# Nanobody mutations at a mixed polar and hydrophobic site on dTTP/UTP pyrophosphatase

The site on dTTP/UTP pyrophosphatase from Halalkalibacterium halodurans posed a problem of mixed chemistry. Its loops and neighbouring helices placed prolines, aromatic rings and aliphatic side chains beside acids and amides, so a binder had to cover nonpolar surface without stranding polar groups. All structures and changes in binding described here were computed, and none was measured.

Target sequence: MKPLILASGSPRRKQLLEQMNVPFTVCKSTIDETFDPTFPPDEVVQQLARQKAQDVAKKHEDSFILAADTIVVFQGRILGKPATEQEARQMLSQLSDQSHEVLTGVALLHQGQVETFVETTEVRFWPLTDTEIETYLQTGEPFDKAGAYGIQGLGAYLVKELKGDYYNVVGLPLSRTVRALKVHGFSTRF

Starting nanobody: EVQLVESGGGVVQPGGSLRLSCAASGFTISSYLLYWYRQAAGIERELIASISKAGNTFYVDSVKGRFTISRDNSENTMYLQMNSLRAEDTGLYYCAAGELKRDSFIYGVEIKYWGQGTLVTVSS

Modelled complex:
């Protein structure tokens, strides 16, 4: 039986799988990750995850393939990564004292069969002052992340509460993913 | 001149099939998100099917399983295969081409080009 392949270049997803002692190797997908925001967000993340898994599977026909994609949704709209400091400031100001959703689509592919699912976590921010926002912007953390924050780093300061899976917000709904691997016959510690 | 031109509409019996075509001129469809909309009498135009640049498709529930959207970038044409047609499918069918747009940090689609519409009538 071939090992699991993680079809993601995300260091966070790699670390999460390592945390669960799941043996795997990494093979990044090379697809165009452009999406259509007229699709429902849960469809978007599942389609992107499926495409990544299918792309990697072309080179690894007998392997288990795991792919994922993560987006931030506010008031039904998908938020991108900030292109500028001003955009990051505006994003954080909009999210201040509000809830938003983090959706991760997960695709598992083996022997030509693909299963996808989506995990949703609701994230609530504290009311943020202008000073707090400026301080966070100066860390540099916002600029490569959807929604202009990362919960695993200094962005932890922004978050008041979660409803759902914390690891989903990091980038992979870890327990659900490992349980799905087990259902598909991949051997895990649990 | 930039155009989207639909063709293939007509009168068909319930349970029948039609294939609509949407030919582009003055631009290439390869860079665009492509859509089919439907407008029944007295109702606002509604999205019924989408196809992304990468070929991912989405359908509203009322047509899912019966309609198939496709694109042929080499022929600069999009298609809608409509099977198992029902009376409620009667209407004017428009193709559209859109671009991914950001309004500040929120993603949306701007429709750049609309077709003129082709009439589909499903009647016994």
């Amino acid at each position: 039986m071939k090992p699991l392949i993680l079809a993601s270049g995300s260091p966070r997803r790699k670390q999460l799988l390592e945390q669960m002692n799941v043996p795997f190797t990494v093979c990044k997908s090379t697809i165009d990750e452009t999406f259509d925001p007229t699709f429902p967000p849960d469809e978007v993340v599942q389609q992107l995850a499926r495409q990544k898994a299918q792309d990697v599977a072309k080179k690894h026909e007998d392997s288990f393939i795991l792919a994922a994609d993560t987006i931030v949704v506010f008031q039904g709209r998908i938020l991108g990564k900030p292109a500028t400091e001003q955009e990051a400031r505006q994003m954080l100001s909009q999210l201040s004292d509000q809830s938003h959703e983090v959706l991760t689509g997960v695709a598992l592919l083996h022997q030509g069969q693909v299963e996808t699912f989506v995990e949703t976590t609701e994230v609530r921010f504290w009311p943020l002052t202008d000073t707090e926002i400026e301080t966070y912007l100066q860390t540099g953390e916002p600029f490569d992340k959807a929604g202009a924050y990362g919960i695993q780093g200094l962005g932890a300061y922004l978050v008041k509460e979660l409803k759902g899976d914390y690891y989903n917000v990091v980038g992979l709904p870890l327990s659900r993913t490992v349980r799905a691997l087990k259902v598909h016959g991949f051997s895990t510690r649990f | 001149e930039v155009q989207l031109v639909e063709s293939g509409g007509g009168v068909v019996q319930p349970g029948g099939s039609l294939r609509l075509s949407c030919a582009a001129s003055g631009f290439t469809i390869s860079s665009y998100l492509l859509y089919w909309y439907r407008q029944a009498a007295g109702i606002e135009r509604e999205l019924i099917a989408s196809i992304s640049k990468a070929g991912n498709t989405f359908y509203v529930d009322s047509v899912k399983g019966r309609f198939t959207i496709s694109r042929d970038n080499s022929e600069n044409t999009m298609y809608l295969q409509m099977n198992s047609l029902r009376a409620e499918d009667t209407g004017l069918y428009y193709c559209a081409a859109g671009e991914l747009k950001r309004d500040s940090f929120i993603y949306g689609v701007e429709i750049k080009y609309w077709g003129q519409g082709t009439l589909v009538t499903v009647s016994s």

Residues were numbered sequentially along each chain, without an antibody numbering scheme. Each candidate was made by mutating the best nanobody so far, called the parent sequence, and was compared with it.

## p.Phe58Ile + p.Ser104Lys

The pair p.Phe58Ile + p.Ser104Lys was predicted to weaken binding and was not kept. In CDR2, binder Phe58 had rested against target Phe39, Pro40 and Glu43, while Ser104 in CDR3 had hydrogen-bonded to target Gln90. The candidate could not be placed reliably, and the effects of the two mutations could not be separated.

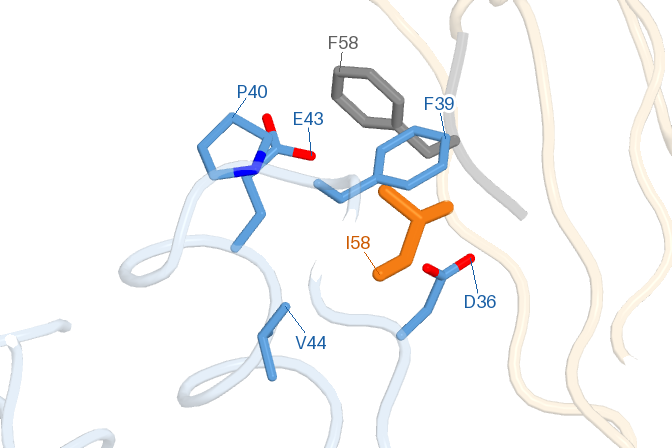
The p.Phe58Ile site, with the old side chain in gray, the new one in orange and target residues including Phe39, Pro40 and Glu43 in blue. Each close-up shows one of several predicted models, with close polar atoms joined by dashes; the discussion ignores those that don't recur across predictions.

## p.Ile106Asp

With p.Ile106Asp, the modelled interface deteriorated sharply, and the parent sequence stood. Binder Ile106 had lain against target Arg77. Although aspartate might have paired with that arginine, no dependable binding mode emerged, suggesting that nonpolar contact mattered more here than an opposite charge.

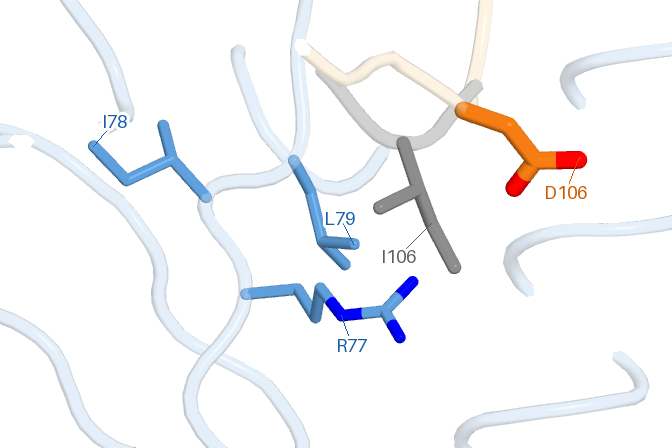
The p.Ile106Asp variant laid onto the parent's pose, beside target Arg77, Ile78 and Leu79.

## p.Tyr107Phe

The mutation p.Tyr107Phe was predicted to be damaging and was dropped. Binder Tyr107 had contacted target Phe35, Pro37, Ile78, Leu79 and Gly80, with a backbone hydrogen bond to Ile78. Phenylalanine lacked only the hydroxyl, yet the candidate's placement was uncertain. No hydrogen bond from that hydroxyl to the target had been seen, so the contacts did not explain the loss.

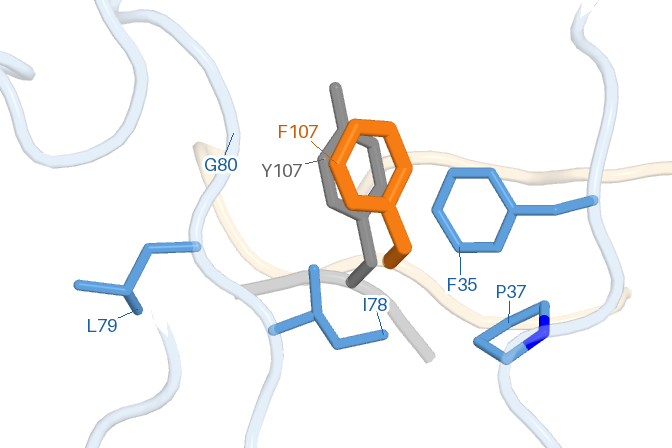
The p.Tyr107Phe site among target Phe35, Pro37, Ile78, Leu79 and Gly80.

## p.Phe58Arg

The mutation p.Phe58Arg was predicted to strengthen binding and entered the parent sequence. Binder Arg58 kept the contacts with target Phe39 and Pro40 and formed a salt bridge to Glu43, which phenylalanine had merely rested against. Arginine probably suited this patch by combining a nonpolar stem with a positive tip. Elsewhere, binder Lys53 gained a salt bridge to target Asp32, and binder Lys53 and Leu100 both reached target Thr34.

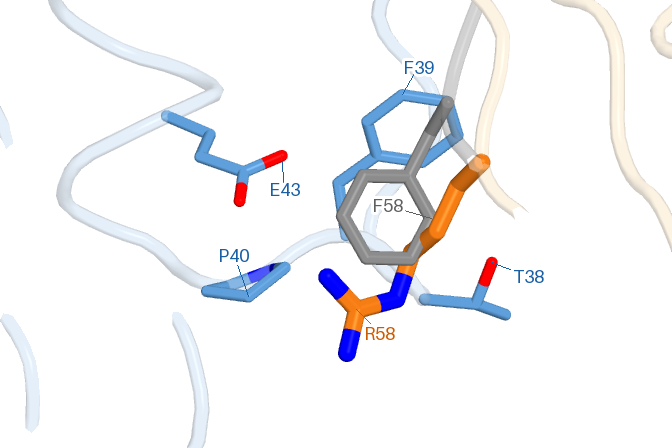
The p.Phe58Arg site beside target Thr38, Phe39, Pro40 and Glu43.

## p.Ser52Thr + p.Ser104Ala

With p.Ser52Thr + p.Ser104Ala, the modelled interface improved, and both mutations were carried forward. Binder Ser52 had only grazed target Asp36, whereas Thr52, with its added methyl group, settled against target Phe39. Binder Ser104 by then only brushed target Glu87 and Gln90, and alanine retained a faint contact with Glu87. Binder Lys53 also gained a hydrogen bond to target Thr34. The added packing was a plausible cause, but neither mutation was tested alone.

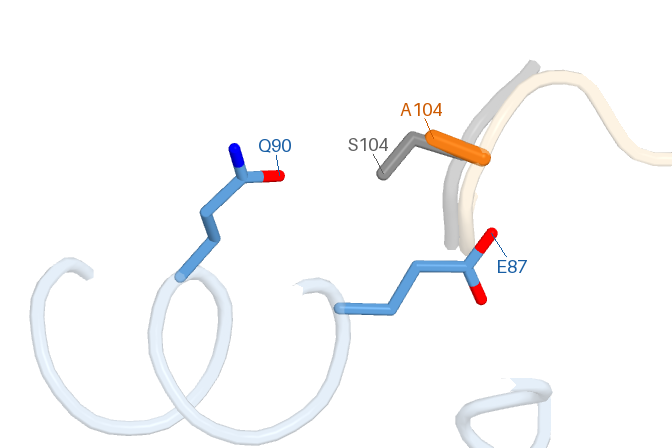
The p.Ser104Ala site near target Glu87 and Gln90.

## p.Tyr107Leu

Binding was predicted to weaken with p.Tyr107Leu, which was not retained. Leucine preserved the backbone hydrogen bond to target Ile78 and the contacts with Phe35, Pro37, Leu79 and Gly80, but no longer packed against Ile78. Binder Tyr35, Ser50 and Ala54 also lost their packing with target Asp36, Phe39 and Gln51, respectively. The smaller side chain may have filled the site less well and shifted the nanobody.

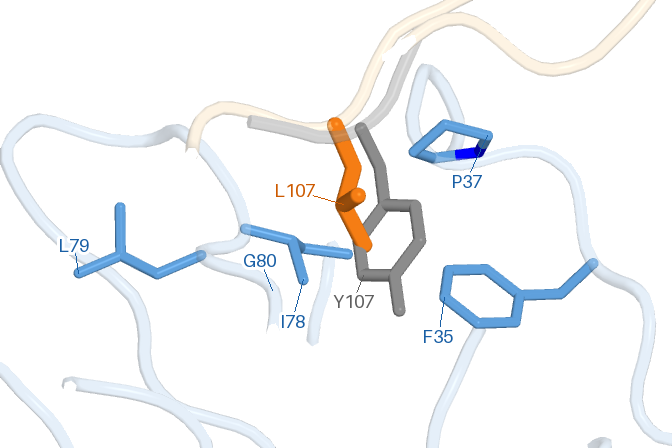
The p.Tyr107Leu site with target Phe35, Pro37 and Ile78 to Gly80.

## p.Leu100Phe

The mutation p.Leu100Phe was predicted to be severely damaging and was discarded. In CDR3, Leu100 had fitted against target Thr34, Phe35 and Pro37, and no reliable complex was obtained with phenylalanine. The larger, rigid ring may not have fitted against this loop.

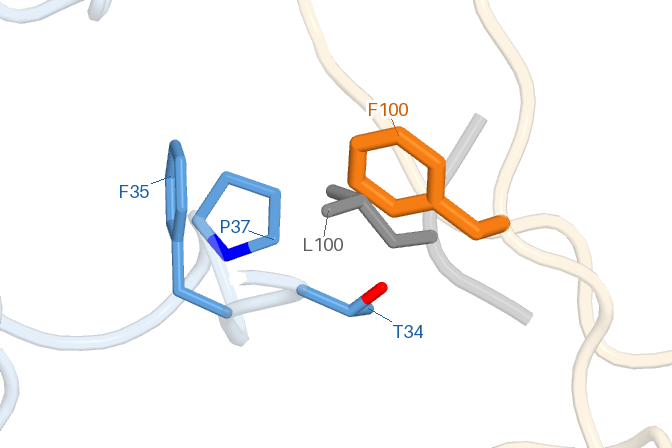
The p.Leu100Phe site beside target Thr34, Phe35 and Pro37.

## p.Tyr107Pro

The modelled interface deteriorated greatly with p.Tyr107Pro, leaving the parent sequence unchanged. The candidate had no well-defined position on the target. Proline lacked both the ring that had spanned the target's Phe35 and Ile78 segments and a backbone amide hydrogen, so it probably disrupted packing and backbone pairing together.

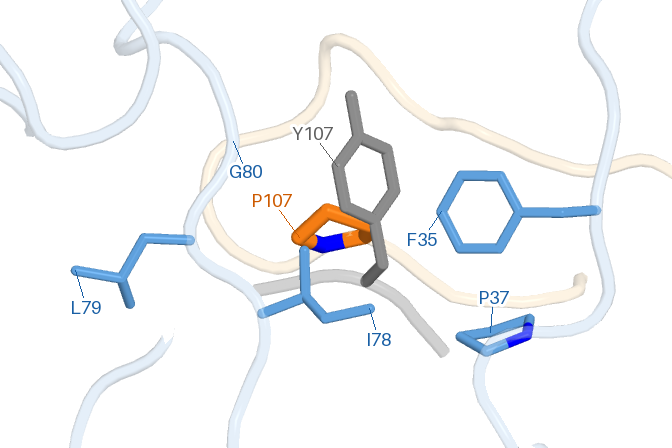
The p.Tyr107Pro site among target Phe35, Pro37 and Ile78 to Gly80.

## p.Val109Pro

The mutation p.Val109Pro was predicted to weaken binding markedly and was set aside. Binder Val109 had leaned on target Pro37, but the candidate's contacts could not be established. Proline may have bent CDR3 away from the shape that positioned neighbouring Tyr107.

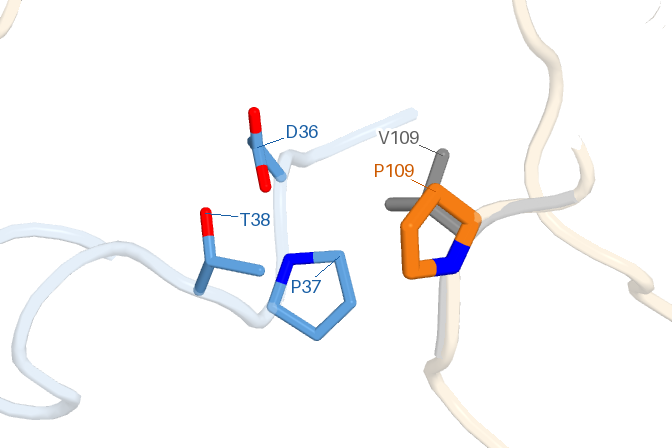
The p.Val109Pro variant laid onto the parent's pose, near target Asp36, Pro37 and Thr38.

## p.Thr52Ser + p.Ala104Gly

Together, p.Thr52Ser + p.Ala104Gly were predicted to be damaging, and neither was kept. Returning binder position 52 to serine removed the packing against target Phe39 and left no stable contact. Binder Gly104, like alanine, only skimmed target Glu87. This was consistent with a useful threonine methyl group, although added flexibility from glycine could also have contributed.

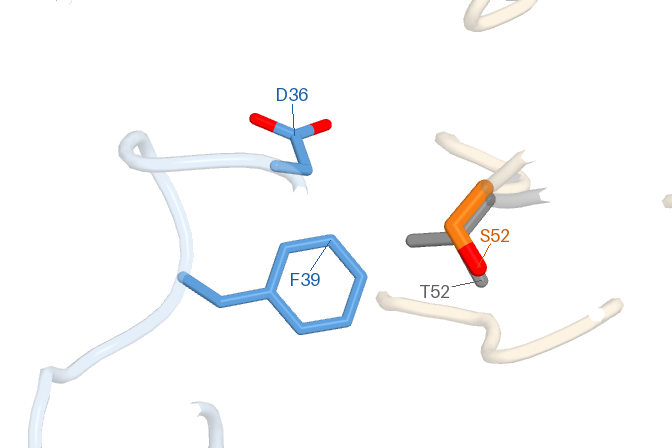
The p.Thr52Ser site near target Asp36 and Phe39.

## p.Thr52Val + p.Phe105Asn

With p.Thr52Val + p.Phe105Asn, the modelled interface deteriorated severely, and the candidate was dropped. Binder Thr52 had contacted target Phe39, while binder Phe105 had nestled among target Leu79, Gln90, Met91 and Gln94, its backbone hydrogen-bonded to that of Gly80. No trustworthy arrangement remained. A small amide seemed a poor replacement for the ring, but loss of the threonine hydroxyl could not be excluded as a cause.

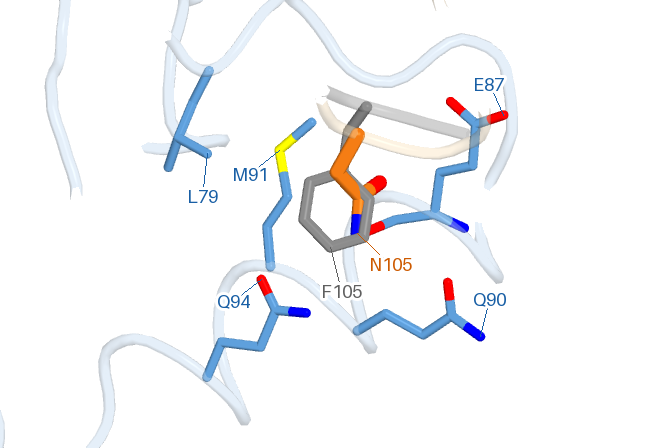
The p.Phe105Asn site with target Leu79, Glu87, Gln90, Met91 and Gln94.

## p.Asn56Asp + p.Val109Ala

The pair p.Asn56Asp + p.Val109Ala was predicted to weaken binding greatly and was not adopted. In CDR2, Asn56 had contacted target Gln47 and hydrogen-bonded to Gln51, while binder Val109 had covered target Pro37. The candidate could not be positioned with confidence. Exchanging a hydrogen-bond donor for a negative charge, shrinking the nonpolar contact, or both might have been responsible.

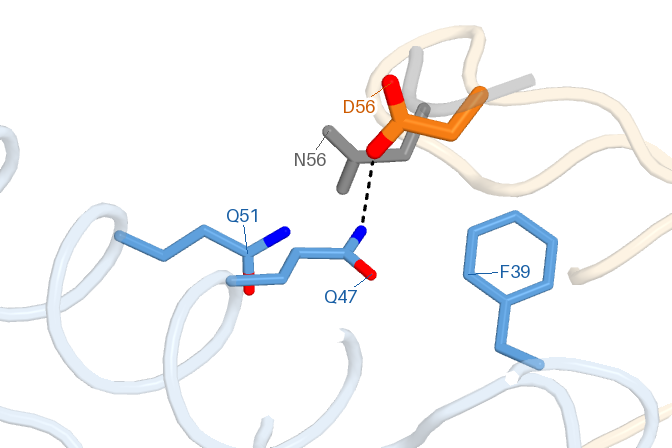
The p.Asn56Asp site near target Phe39, Gln47 and Gln51.

## p.Asn56Thr

The mutation p.Asn56Thr was predicted to be highly damaging, so the parent sequence stood. Threonine kept both the contact with target Gln47 and the hydrogen bond to Gln51, leaving no local explanation. However, binder Leu33 and Thr52 lost their packing against target Asp36 and Phe39, respectively, and binder Lys53 lost its hydrogen bond to target Thr34. The branched side chain may have altered how the nanobody sat.

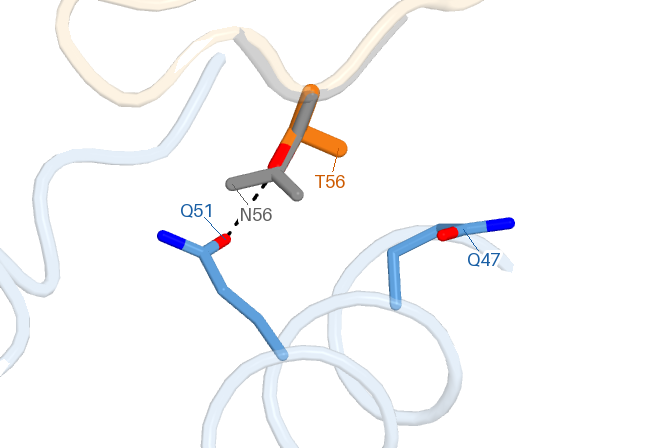
The p.Asn56Thr site beside target Gln47 and Gln51, with the parent laid onto the new pose.

## p.Tyr107Leu + p.Val109Lys

Binding was predicted to weaken sharply with p.Tyr107Leu + p.Val109Lys, and both were discarded. Binder Tyr107 and Val109 had shared target Pro37, and replacing them yielded no credible placement. Because p.Tyr107Leu alone had cost less, lysine probably added to the damage by bringing a charge to a nonpolar contact.

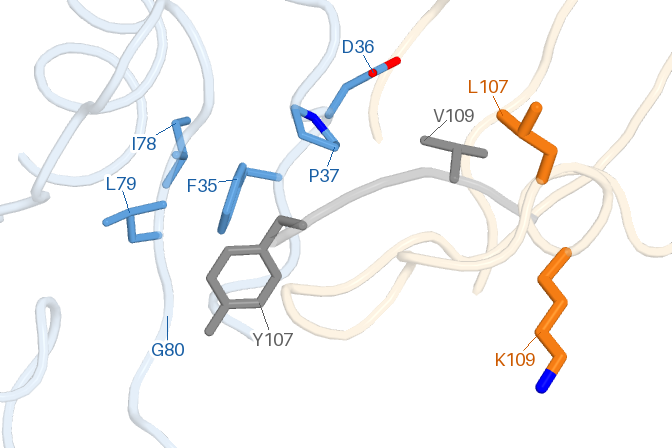
The p.Tyr107Leu + p.Val109Lys variant laid onto the parent's pose, beside target Phe35 to Pro37 and Ile78 to Gly80.

## p.Arg58Leu

The modelled interface deteriorated steeply with p.Arg58Leu, and arginine was retained. In this parent sequence, binder Arg58 had contacted target Phe39 and Pro40, although its earlier salt bridge was not seen. Leucine instead met target Phe39, Glu43 and Gln47. Binder Leu47, Ser50 and Asn56 gained interactions, while binder Thr52, Lys53 and Ala54 lost others. The exchange suggested a less favorable seating of CDR2, with no positive charge at position 58 to complement target Glu43.

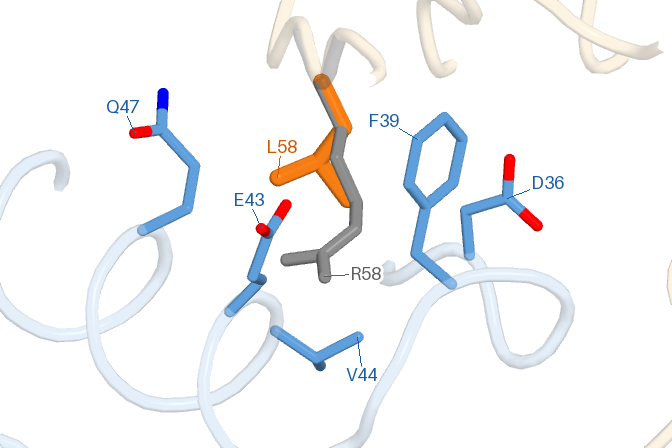
The p.Arg58Leu site near target Phe39, Glu43 and Gln47, with the parent laid onto the new pose.

## p.Gly108Ile

The mutation p.Gly108Ile was predicted to be advantageous and joined the parent sequence. Like glycine, binder Ile108 only grazed target Pro37, and binder Lys53 lost its hydrogen bond to target Thr34. The contacts therefore did not explain the gain, although isoleucine might have restrained CDR3 in a useful shape.

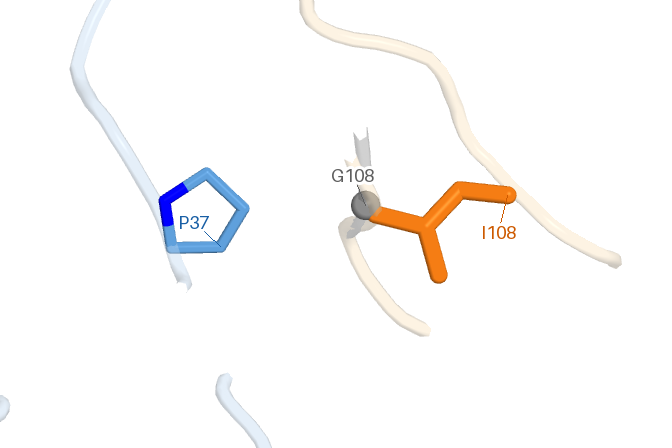
The p.Gly108Ile site beside target Pro37.

## p.Leu33Tyr + p.Phe105Ile

The pair p.Leu33Tyr + p.Phe105Ile was predicted to be very damaging and was not kept. In CDR1, Leu33 had lain along target Thr34, Phe35 and Asp36, while binder Phe105 had occupied the patch around target Leu79 and Met91. The candidate's binding mode was unresolved. Crowding by tyrosine and loss of the phenylalanine ring were both plausible causes.

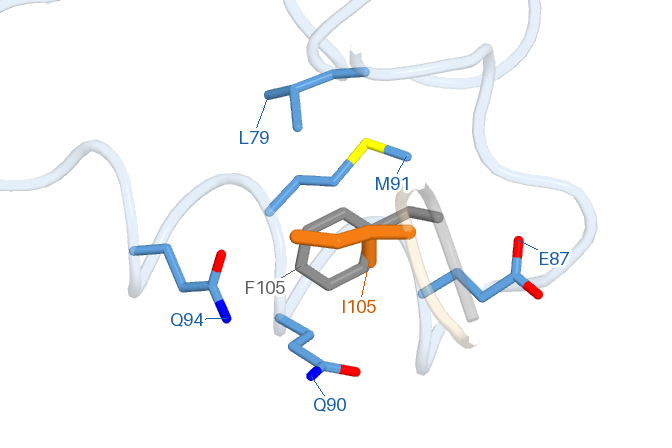
The p.Phe105Ile site with target Leu79, Glu87, Gln90, Met91 and Gln94.

## The resulting design

The best design carried p.Ser52Thr + p.Phe58Arg + p.Ser104Ala + p.Gly108Ile. Its interface was modelled with confidence, and it was predicted to bind far better than the starting nanobody.

Final nanobody: EVQLVESGGGVVQPGGSLRLSCAASGFTISSYLLYWYRQAAGIERELIASITKAGNTRYVDSVKGRFTISRDNSENTMYLQMNSLRAEDTGLYYCAAGELKRDAFIYIVEIKYWGQGTLVTVSS

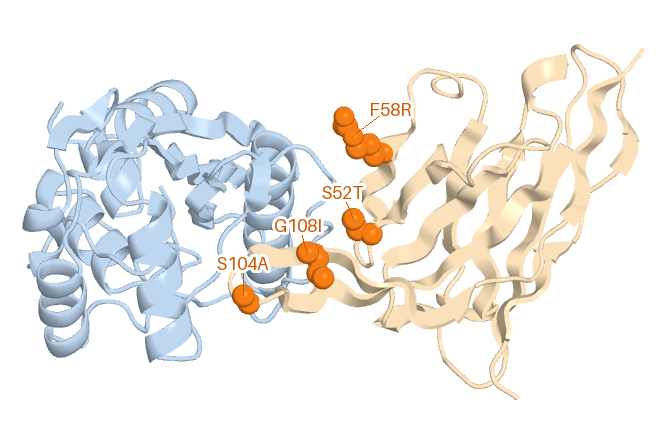
The whole final complex, with the target in pale blue, the binder in pale orange and side chains that differ from the start as orange spheres.

## What the predictions favored

The predictions favored a CDR3 that paired its backbone with target Ile78 and Gly80 and covered the surrounding surface with nonpolar side chains. Binder Tyr107 bridged the target's Phe35 and Ile78 segments and outperformed every replacement tried. Binder Phe105 lay against target Leu79 and Met91, although it was only ever changed alongside another residue. Aliphatic side chains suited binder positions 100, 106 and 109, and isoleucine was preferred to glycine at 108.

In CDR2, the models favored arginine at 58 near target Glu43, asparagine at 56 beside target Gln51, and threonine at 52 against target Phe39, the last in combination with alanine at 104 in CDR3. Binder Tyr35, Lys53 and Arg102 supplied polar partners for target Asp36, Asp32 and Glu87, respectively, but were never varied.

The predictions argued against proline at binder positions 107 and 109, aspartate at 106, a bulky ring at 100, threonine at 56, leucine at 58 and probably lysine at 109. Even conservative mutations were sometimes predicted to weaken binding, so side-chain shape appeared to matter alongside charge and polarity.